Designing an antibody Fv against a tail protein

An arginine stands out on the tail protein targeted here, at the start of a helix bearing a tryptophan and two phenylalanines. A loop and two more helical stretches complete the site. All structures and binding effects described here are predictions from scoring modelled interfaces, not measurements.

Target sequence: MGIDLPTPAASDVYVDNIFMVFALANRARRYTQGIALPLSVRDVCDVCEHYQSLLPRAWLFELIFMLDDLWLDEYNKSSKKT

Starting Fv: VH: EVQLQESGAELMKPGASVKISCKATGYVEPFPDDEWIKQRPGHSLEWIGEIIAYYGVAYYNEKVKGKVTFTADASSNTAYMQLSSLTSEDSAVYYCARNTLDADYWGQGTTLTVSS VL: DIELTQSPATLSVTPGDSVSLSCRASQSVRIFLHWYQQKSHESPRLLIKYISERESGIPSRFSGSGSGTDFTLSINSVETEDFGVYFCQQSYNLPYTFGGGTKLDIK

Co-folded model of the target and the binder:
């Protein structure tokens, strides 16, 4: 990938915060026979006990689940190819 | 443009329970995020906790564990805080506050007086 | 719990003066430090979030600075509507905590 990334703007701190919460919750993701299961409310809630959100937590939850939907869709594409 | 209206002042006896309401009007947030704050006369503000009703999540200050319960009614855009086993230490003004992407909004406060 | 210590407890000024209010945390709260204003018989109002980010509708005469454990709210040219109590608050660790407040009085 030959894309040069720009210097982050102030709003990128919020984006980095969201992706870090997603990454931490993803560590608890469950799989069954190679199929990834959705993150649960508890998975995200447990992260938020100890990792600070820059957004109101309700909006963080919504964005995390939107990211999870995209991640699962991409994972399912890869699974179809195998 | 969100307004938070709390329930009226309460005069209670020790040992009773009370339920304070916080009704949101104006712009309807799709994901309510409500906090509760206590202020005793001559004291600073004390964070009680937070409820994220859409996801069924609540965070409580450990100091109020077992005393406070948060609930909400989405159809009426109302959050509730119940305090049980009231003592004179529970006499205070109680605020609800709503976190939104554009601003934080505060209710007018509910004065609770517990007299023995 | 993270303790926030505000000083001075009371600050008496004349409209037009510039002032600084101090908040010190018992441990680092990184950027998770916010400032509230409470006028007599009113609910608190968020002024500044994340050290220096002014809330919508807050006049530019209010500014925040600091880092880690030492924070300052500055009011440049105090107006009569600014008198009241100012609280700092941390959202770094649960439970969230508030400072004891600084009362800004007319001299």
């Amino acid at each position: 990938m030959g894309i040069d990334l720009p210097t982050p703007a102030a709003s990128d701190v919020y984006v980095d915060n969201i992706f870090m919460v997603f990454a931490l919750a993803n560590r608890a993701r469950r799989y069954t026979q190679g199929i990834a299961l959705p993150l649960s409310v508890r998975d995200v809630c447990d992260v938020c006990e100890h990792y600070q959100s820059l957004l109101p937590r309700a909006w963080l939850f919504e964005l995390i689940f939107m990211l999870d939907d995209l991640w699962l869709d991409e994972y399912n594409k890869s699974s179809k190819k195998t | 443009e969100v307004q938070l209206q709390e329930s009226g002042a309460e005069l209670m006896k020790p040992g009773a329970s009370v339920k304070i309401s916080c009704k949101a009007t104006g712009y309807v947030e799709p994901f309510p995020d409500d906090e509760w704050i206590k202020q005793r006369p001559g004291h600073s503000l004390e964070w009680i906790g937070e409820i994220i009703a859409y996801y069924g999540v609540a965070y409580y200050n450990e100091k109020v564990k077992g005393k406070v319960t948060f609930t909400a009614d989405a159809s009426s855009n109302t959050a509730y805080m119940q305090l049980s086993s009231l003592t004179s230490e529970d006499s205070a003004v109680y605020y609800c506050a709503r976190n939104t992407l554009d601003a934080d909004y505060w209710g007018q406060g509910t004065t609770l007086t517990v007299s023995s | 719990d993270i303790e926030l210590t505000q000083s001075p407890a009371t600050l008496s000024v004349t409209p037009g003066d510039s002032v600084s209010l101090s908040c010190r945390a018992s441990q680092s709260v990184r950027i998770f430090l916010h400032w509230y204003q409470q006028k007599s018989h009113e609910s608190p109002r968020l002024l500044i979030k994340y050290i220096s980010e002014r809330e919508s509708g807050i006049p530019s005469r209010f500014s925040g600075s600091g880092s880690g454990t030492d924070f300052t709210l500055s009011i440049n040219s105090v107006e009569t509507e600014d008198f009241g109590v100012y609280f700092c608050q941390q959202s770094y660790n649960l439970p969230y905590t508030f400072g004891g407040g600084t009362k800004l009085d007319i001299k």

The prefixes H: and L: mark the binder's heavy and light chains, each numbered sequentially, and target residues have no prefix. In the starting design, which is the initial lead, R57 forms a salt bridge with H:E50 and a hydrogen bond with L:Y96, while H:D33 hydrogen-bonds to the backbone of R57 and A58. CDR-H1 lies against W59, CDR-H2 covers the surface around F61, and the light chain meets the loop at Q52 and L54.

The first variant combines H:I52→G with L:N93→P, and its predicted affinity is far lower. In the current lead, H:I52 rests against R57 and A58, while L:N93 makes no lasting contact. The variant cannot be placed reliably on the target. Glycine may leave a cavity, and proline may distort CDR-L3, but their effects cannot be separated.

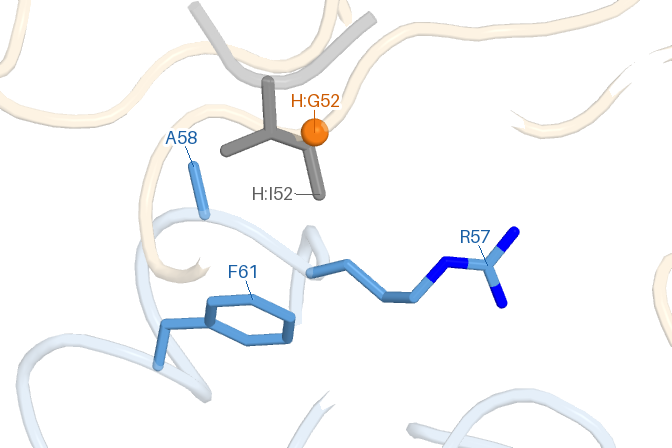
H:I52→G is overlaid on the earlier pose, with the old side chain gray, the new residue orange, and target residues R57, A58 and F61 blue. Dashes in these pictures mark polar contacts in a single prediction; the text counts only contacts that most of the models share.

Pairing H:P30→G with L:Y92→K is predicted to be severely damaging. H:P30 lies against W59, and L:Y92 hydrogen-bonds to Q52 through its own backbone. Lysine could in principle keep that bond, whereas glycine removes a ring and may loosen CDR-H1. With no dependable model of the new complex, this remains an inference.

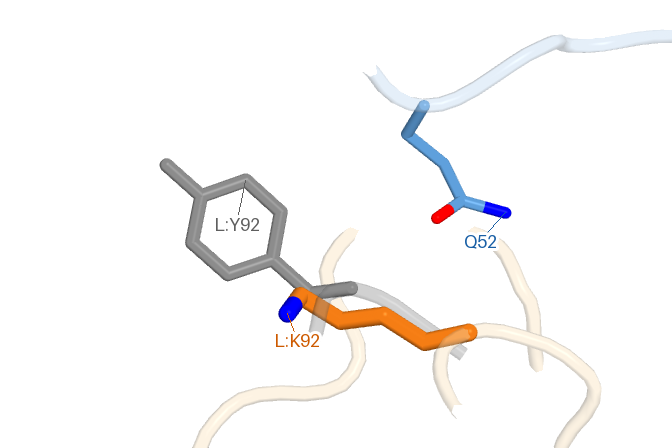
L:Y92→K is shown beside target residue Q52.

The variant with H:Y55→N and H:Y59→E is far inferior by the score. H:Y55 covers V41, F61, E62 and F65 and hydrogen-bonds to E62. H:Y59 touches C45, E49 and R57 and hydrogen-bonds to the C45 backbone. The new contacts are uncertain, but losing both rings probably sacrifices much packing, and the glutamate may repel E49.

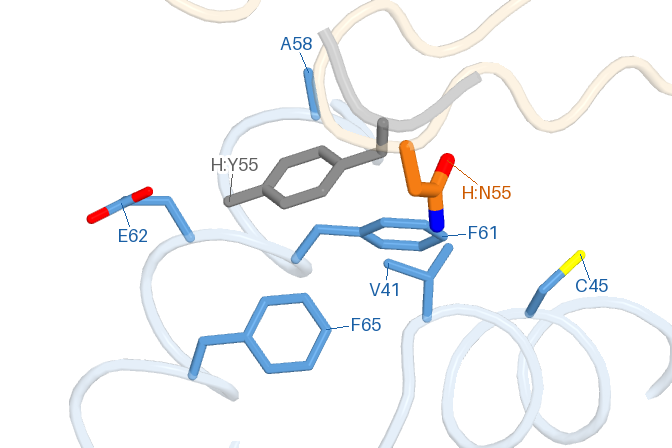
H:Y55→N is overlaid on the earlier pose near target residues V41, F61, E62 and F65.

With H:Y55→F and L:F32→I, predicted affinity is much lower. Phenylalanine lacks the hydroxyl that H:Y55 offers E62, and isoleucine alters the shape that L:F32 presents to Q52 and L54. No convincing binding position emerges, and either change could be responsible.

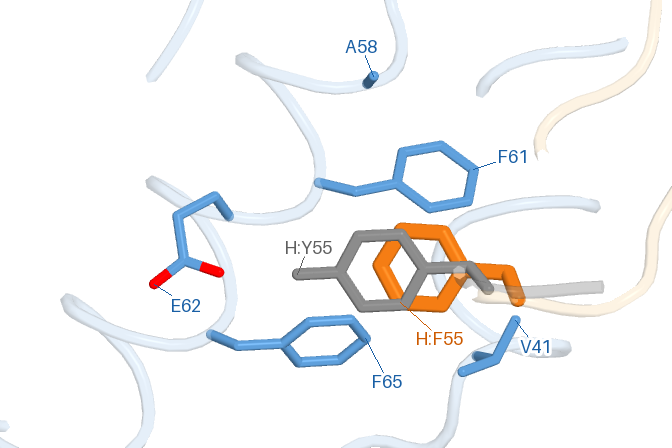
H:Y55→F is superimposed on the earlier pose among target residues V41, F61, E62 and F65.

Next, H:V57→I and L:Y96→V together are predicted to be highly damaging. H:V57 fits against C45 and F61, where a larger side chain might be crowded. Valine cannot reproduce the hydrogen bond from L:Y96 to R57. Both explanations are plausible, though the variant's placement is too uncertain to test them.

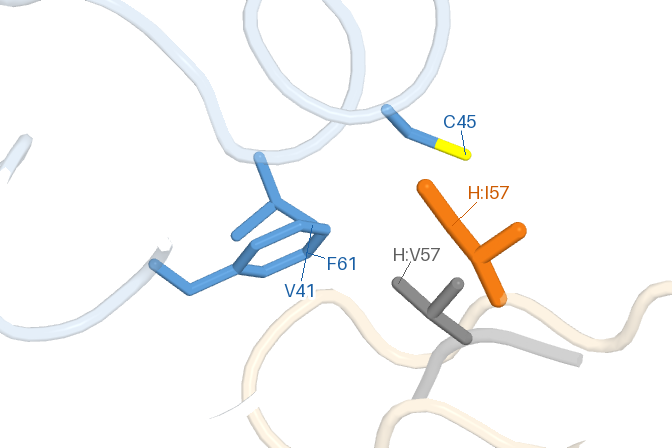
H:V57→I is overlaid on the earlier pose beside target residues V41, C45 and F61.

Making H:F31→Y and L:F32→Y gives a greatly inferior design by the score. H:F31 contacts W59 and E62, while L:F32 contacts Q52 and L54. Each ring gains only a hydroxyl, which can be costly if buried without a partner. No trustworthy complex is obtained, and the old contacts do not explain so large a loss.

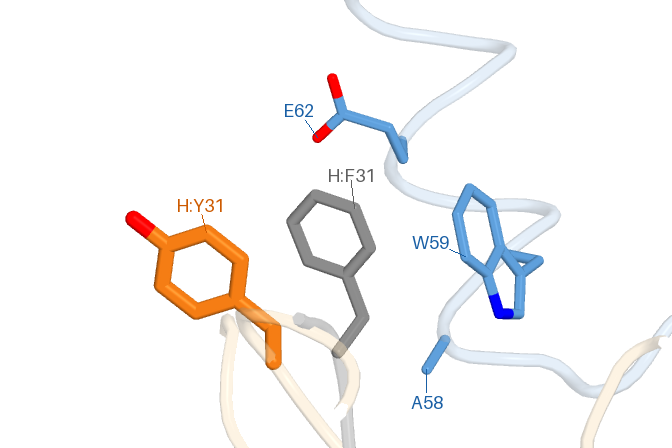
H:F31→Y is laid onto the earlier pose with target residues A58, W59 and E62.

For H:P32→T with H:I52→Q, predicted affinity is lower. H:P32 only grazes A58, although its rigidity may shape CDR-H1. Glutamine puts a flexible, polar group where H:I52 supplies compact hydrocarbon against R57 and A58. The new contacts are unresolved, but both variants at H:52 are consistent with a preference for nonpolar packing.

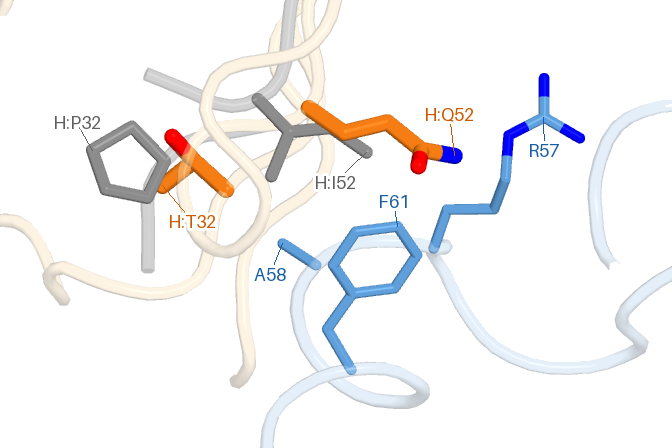
H:I52→Q and H:P32→T are overlaid on the earlier pose near target residues R57, A58 and F61.

The combination of H:N99→L and L:L94→Y is predicted to be strongly damaging. H:N99 sits against P56, and L:L94 lies at the fringe of E49 and R57. The variant has no well-defined placement. A bulky tyrosine might crowd the partners of R57, but this pair alone cannot assign the loss. The starting design remains the current lead.

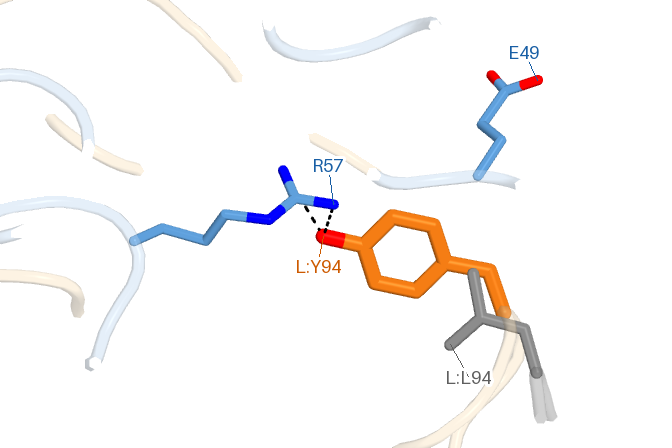
L:L94→Y is shown with target residues E49 and R57.

The variant with L:F32→Q and L:Y50→I is far superior by the score. In CDR-L1, L:Q32 keeps contact with L54 but gives up Q52. In CDR-L2, L:I50 loses the tyrosine's hydrogen bond to the L54 backbone, yet still packs against L54 and now reaches Y14. Elsewhere, L:I31 gains contact with V13, H:Y59 meets C48, and H:E50 adds packing to its salt bridge with R57. The smaller side chains may let the whole Fv settle closer, although neither change can be credited alone. Both are carried forward in the current lead.

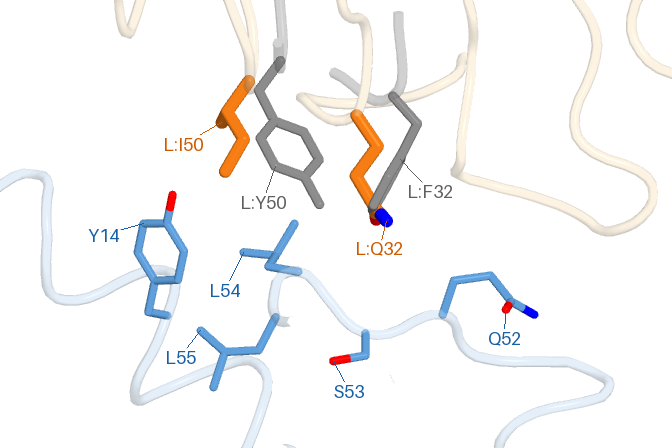
L:F32→Q and L:Y50→I are shown with target residues Y14 and Q52 through L55.

On that background, H:Y59→F with H:N99→L is predicted to be advantageous. H:F59 loses the hydrogen bond to the C45 backbone but keeps its ring against C45, C48, E49 and R57, suggesting that the packing matters more than the hydroxyl. H:L99 touches P56 as asparagine does, and its hydrocarbon may better suit the proline ring. The earlier loss involving H:N99→L therefore probably reflects L:L94→Y or the different background. This variant becomes the current lead, with both changes kept.

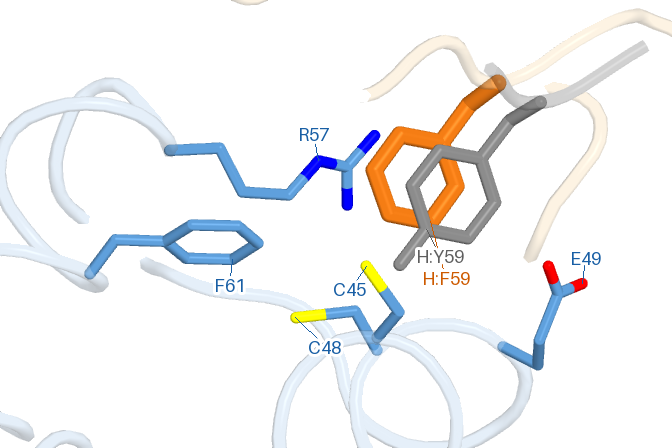
H:Y59→F is shown among target residues C45, C48, E49 and R57.

Introducing H:E29→L and H:E50→D makes predicted affinity far lower. In the current lead, H:E29 only brushes W59, its original hydrogen-bond partner, whereas H:E50 both packs against R57 and pairs with its charge. Aspartate keeps the charge but is one carbon shorter, so it may not reach. No reliable complex is available to confirm this.

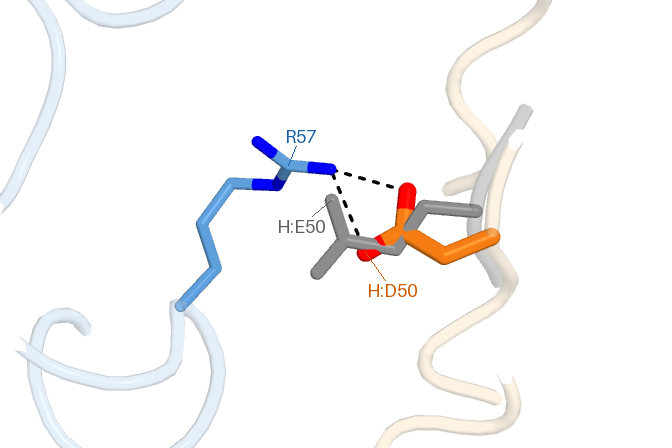
H:E50→D is shown beside target residue R57.

Together, H:P32→L and H:Y55→E are predicted to be very damaging. H:P32 has only marginal contact with A58, while H:Y55 spans V41, F61 and F65 and hydrogen-bonds to E62. The variant's position is unresolved, but glutamate would bring a charge to a hydrophobic patch beside another acid. Losing the proline may also alter CDR-H1.

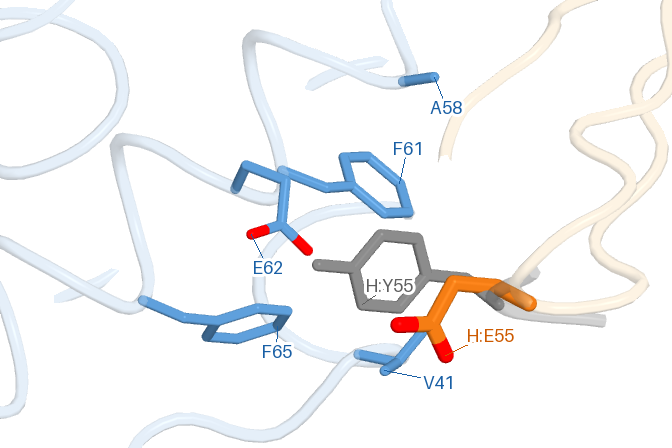
H:Y55→E is overlaid on the earlier pose beside target residues V41, F61, E62 and F65.

The variant carrying H:F59→P and H:D102→V is markedly inferior by the score. Proline cannot match the aromatic surface that H:F59 lays across C45, C48, E49 and R57, and it may disturb the backbone. H:D102 has no persistent target contact, though it could support CDR-H3. The modelling gives no clear binding position.

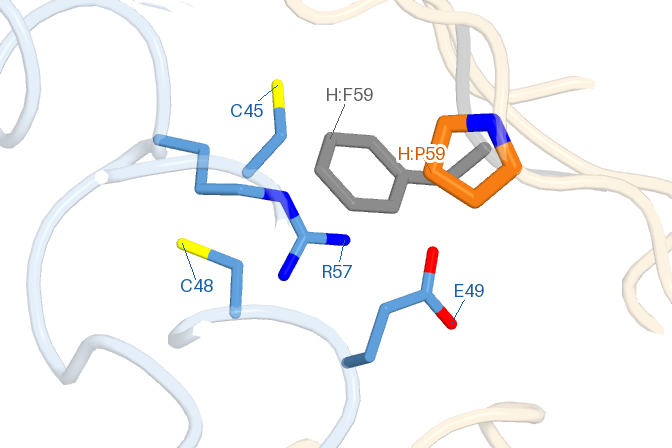
H:F59→P is superimposed on the earlier pose with target residues C45, C48, E49 and R57.

With H:Y55→L and L:E53→F, predicted affinity is far lower. L:E53 merely skims Y14, so the more obvious suspect is H:L55, which stays hydrophobic but has neither a flat ring for V41, F61 and F65 nor a hydroxyl for E62. The new contacts cannot be established, and the light-chain change may contribute.

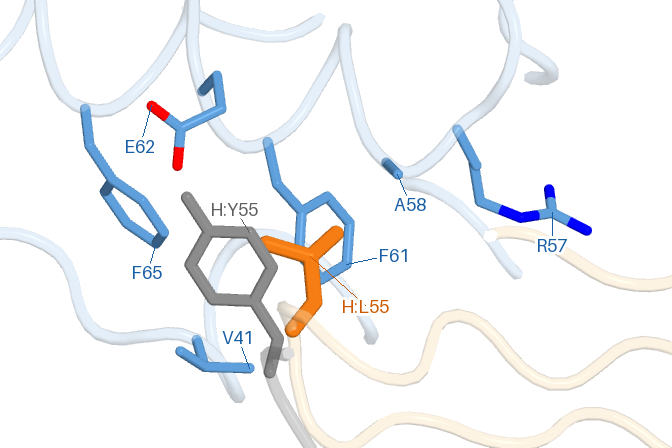
H:Y55→L is laid onto the earlier pose among target residues V41, F61, E62 and F65.

Combining H:E29→L with H:E50→M is predicted to be severely damaging. Methionine cannot form the salt bridge to R57, and the modelled Fv sits differently: H:M50 meets target residue L24, and H:L29 contacts Y75 instead of brushing W59. Both variants at H:50 suggest a need for glutamate's charge and reach, but both also contain H:E29→L, so the cause is not isolated.

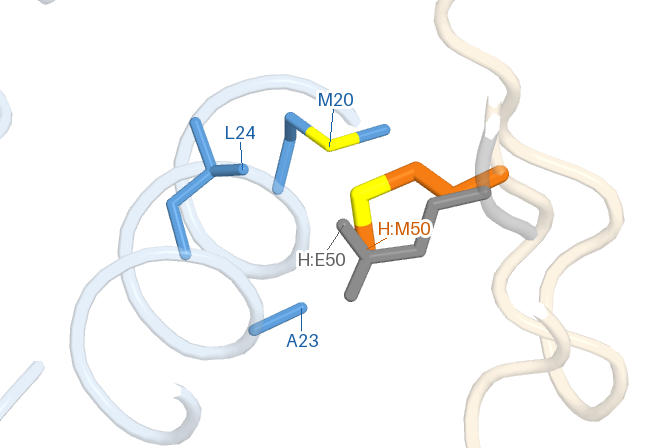
H:E50→M is shown near target residues M20, A23 and L24, with the earlier binder laid onto the variant's pose.

The best design overall carries L:F32→Q, L:Y50→I, H:Y59→F and H:N99→L. Its predicted affinity is far higher than that of the starting Fv, and its interface is modelled with confidence.

Final Fv: VH: EVQLQESGAELMKPGASVKISCKATGYVEPFPDDEWIKQRPGHSLEWIGEIIAYYGVAFYNEKVKGKVTFTADASSNTAYMQLSSLTSEDSAVYYCARLTLDADYWGQGTTLTVSS VL: DIELTQSPATLSVTPGDSVSLSCRASQSVRIQLHWYQQKSHESPRLLIKIISERESGIPSRFSGSGSGTDFTLSINSVETEDFGVYFCQQSYNLPYTFGGGTKLDIK

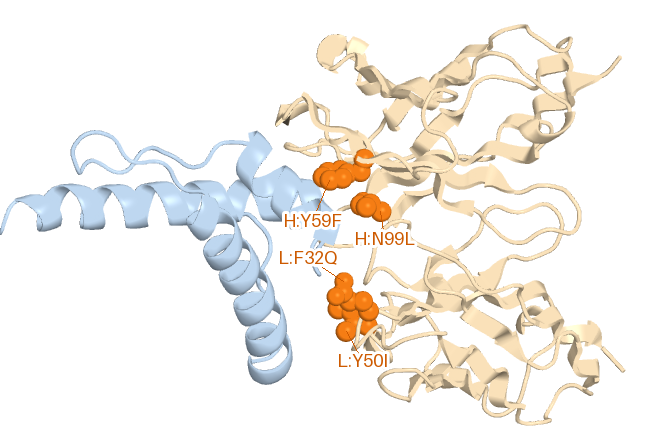
The whole final complex shows the target in pale blue, the binder in pale orange, and side chains that differ from the start as orange spheres.

The predictions favor a binder that surrounds R57, with glutamate at H:50 for the salt bridge, tyrosine at L:96 for hydrogen bonds to R57 and Q52, aspartate at H:33 for the target backbone, and isoleucine at H:52 for packing. On the helices, they favor tyrosine at H:55, valine at H:57 and an aromatic ring at H:59, where the hydroxyl appears dispensable. Nonpolar H:P30, H:F31 and H:L101 cover W59, and H:L99 covers P56. In the light chain, L:Q32 and L:I50 together are preferred to the original aromatics, joining L:I31 around L54, V13 and Y14. Since all changes come in pairs, the cautions are provisional, but the predictions argue against replacing H:Y55, shortening or neutralizing H:E50, removing the ring at H:59, or putting glycine or a polar side chain at H:52.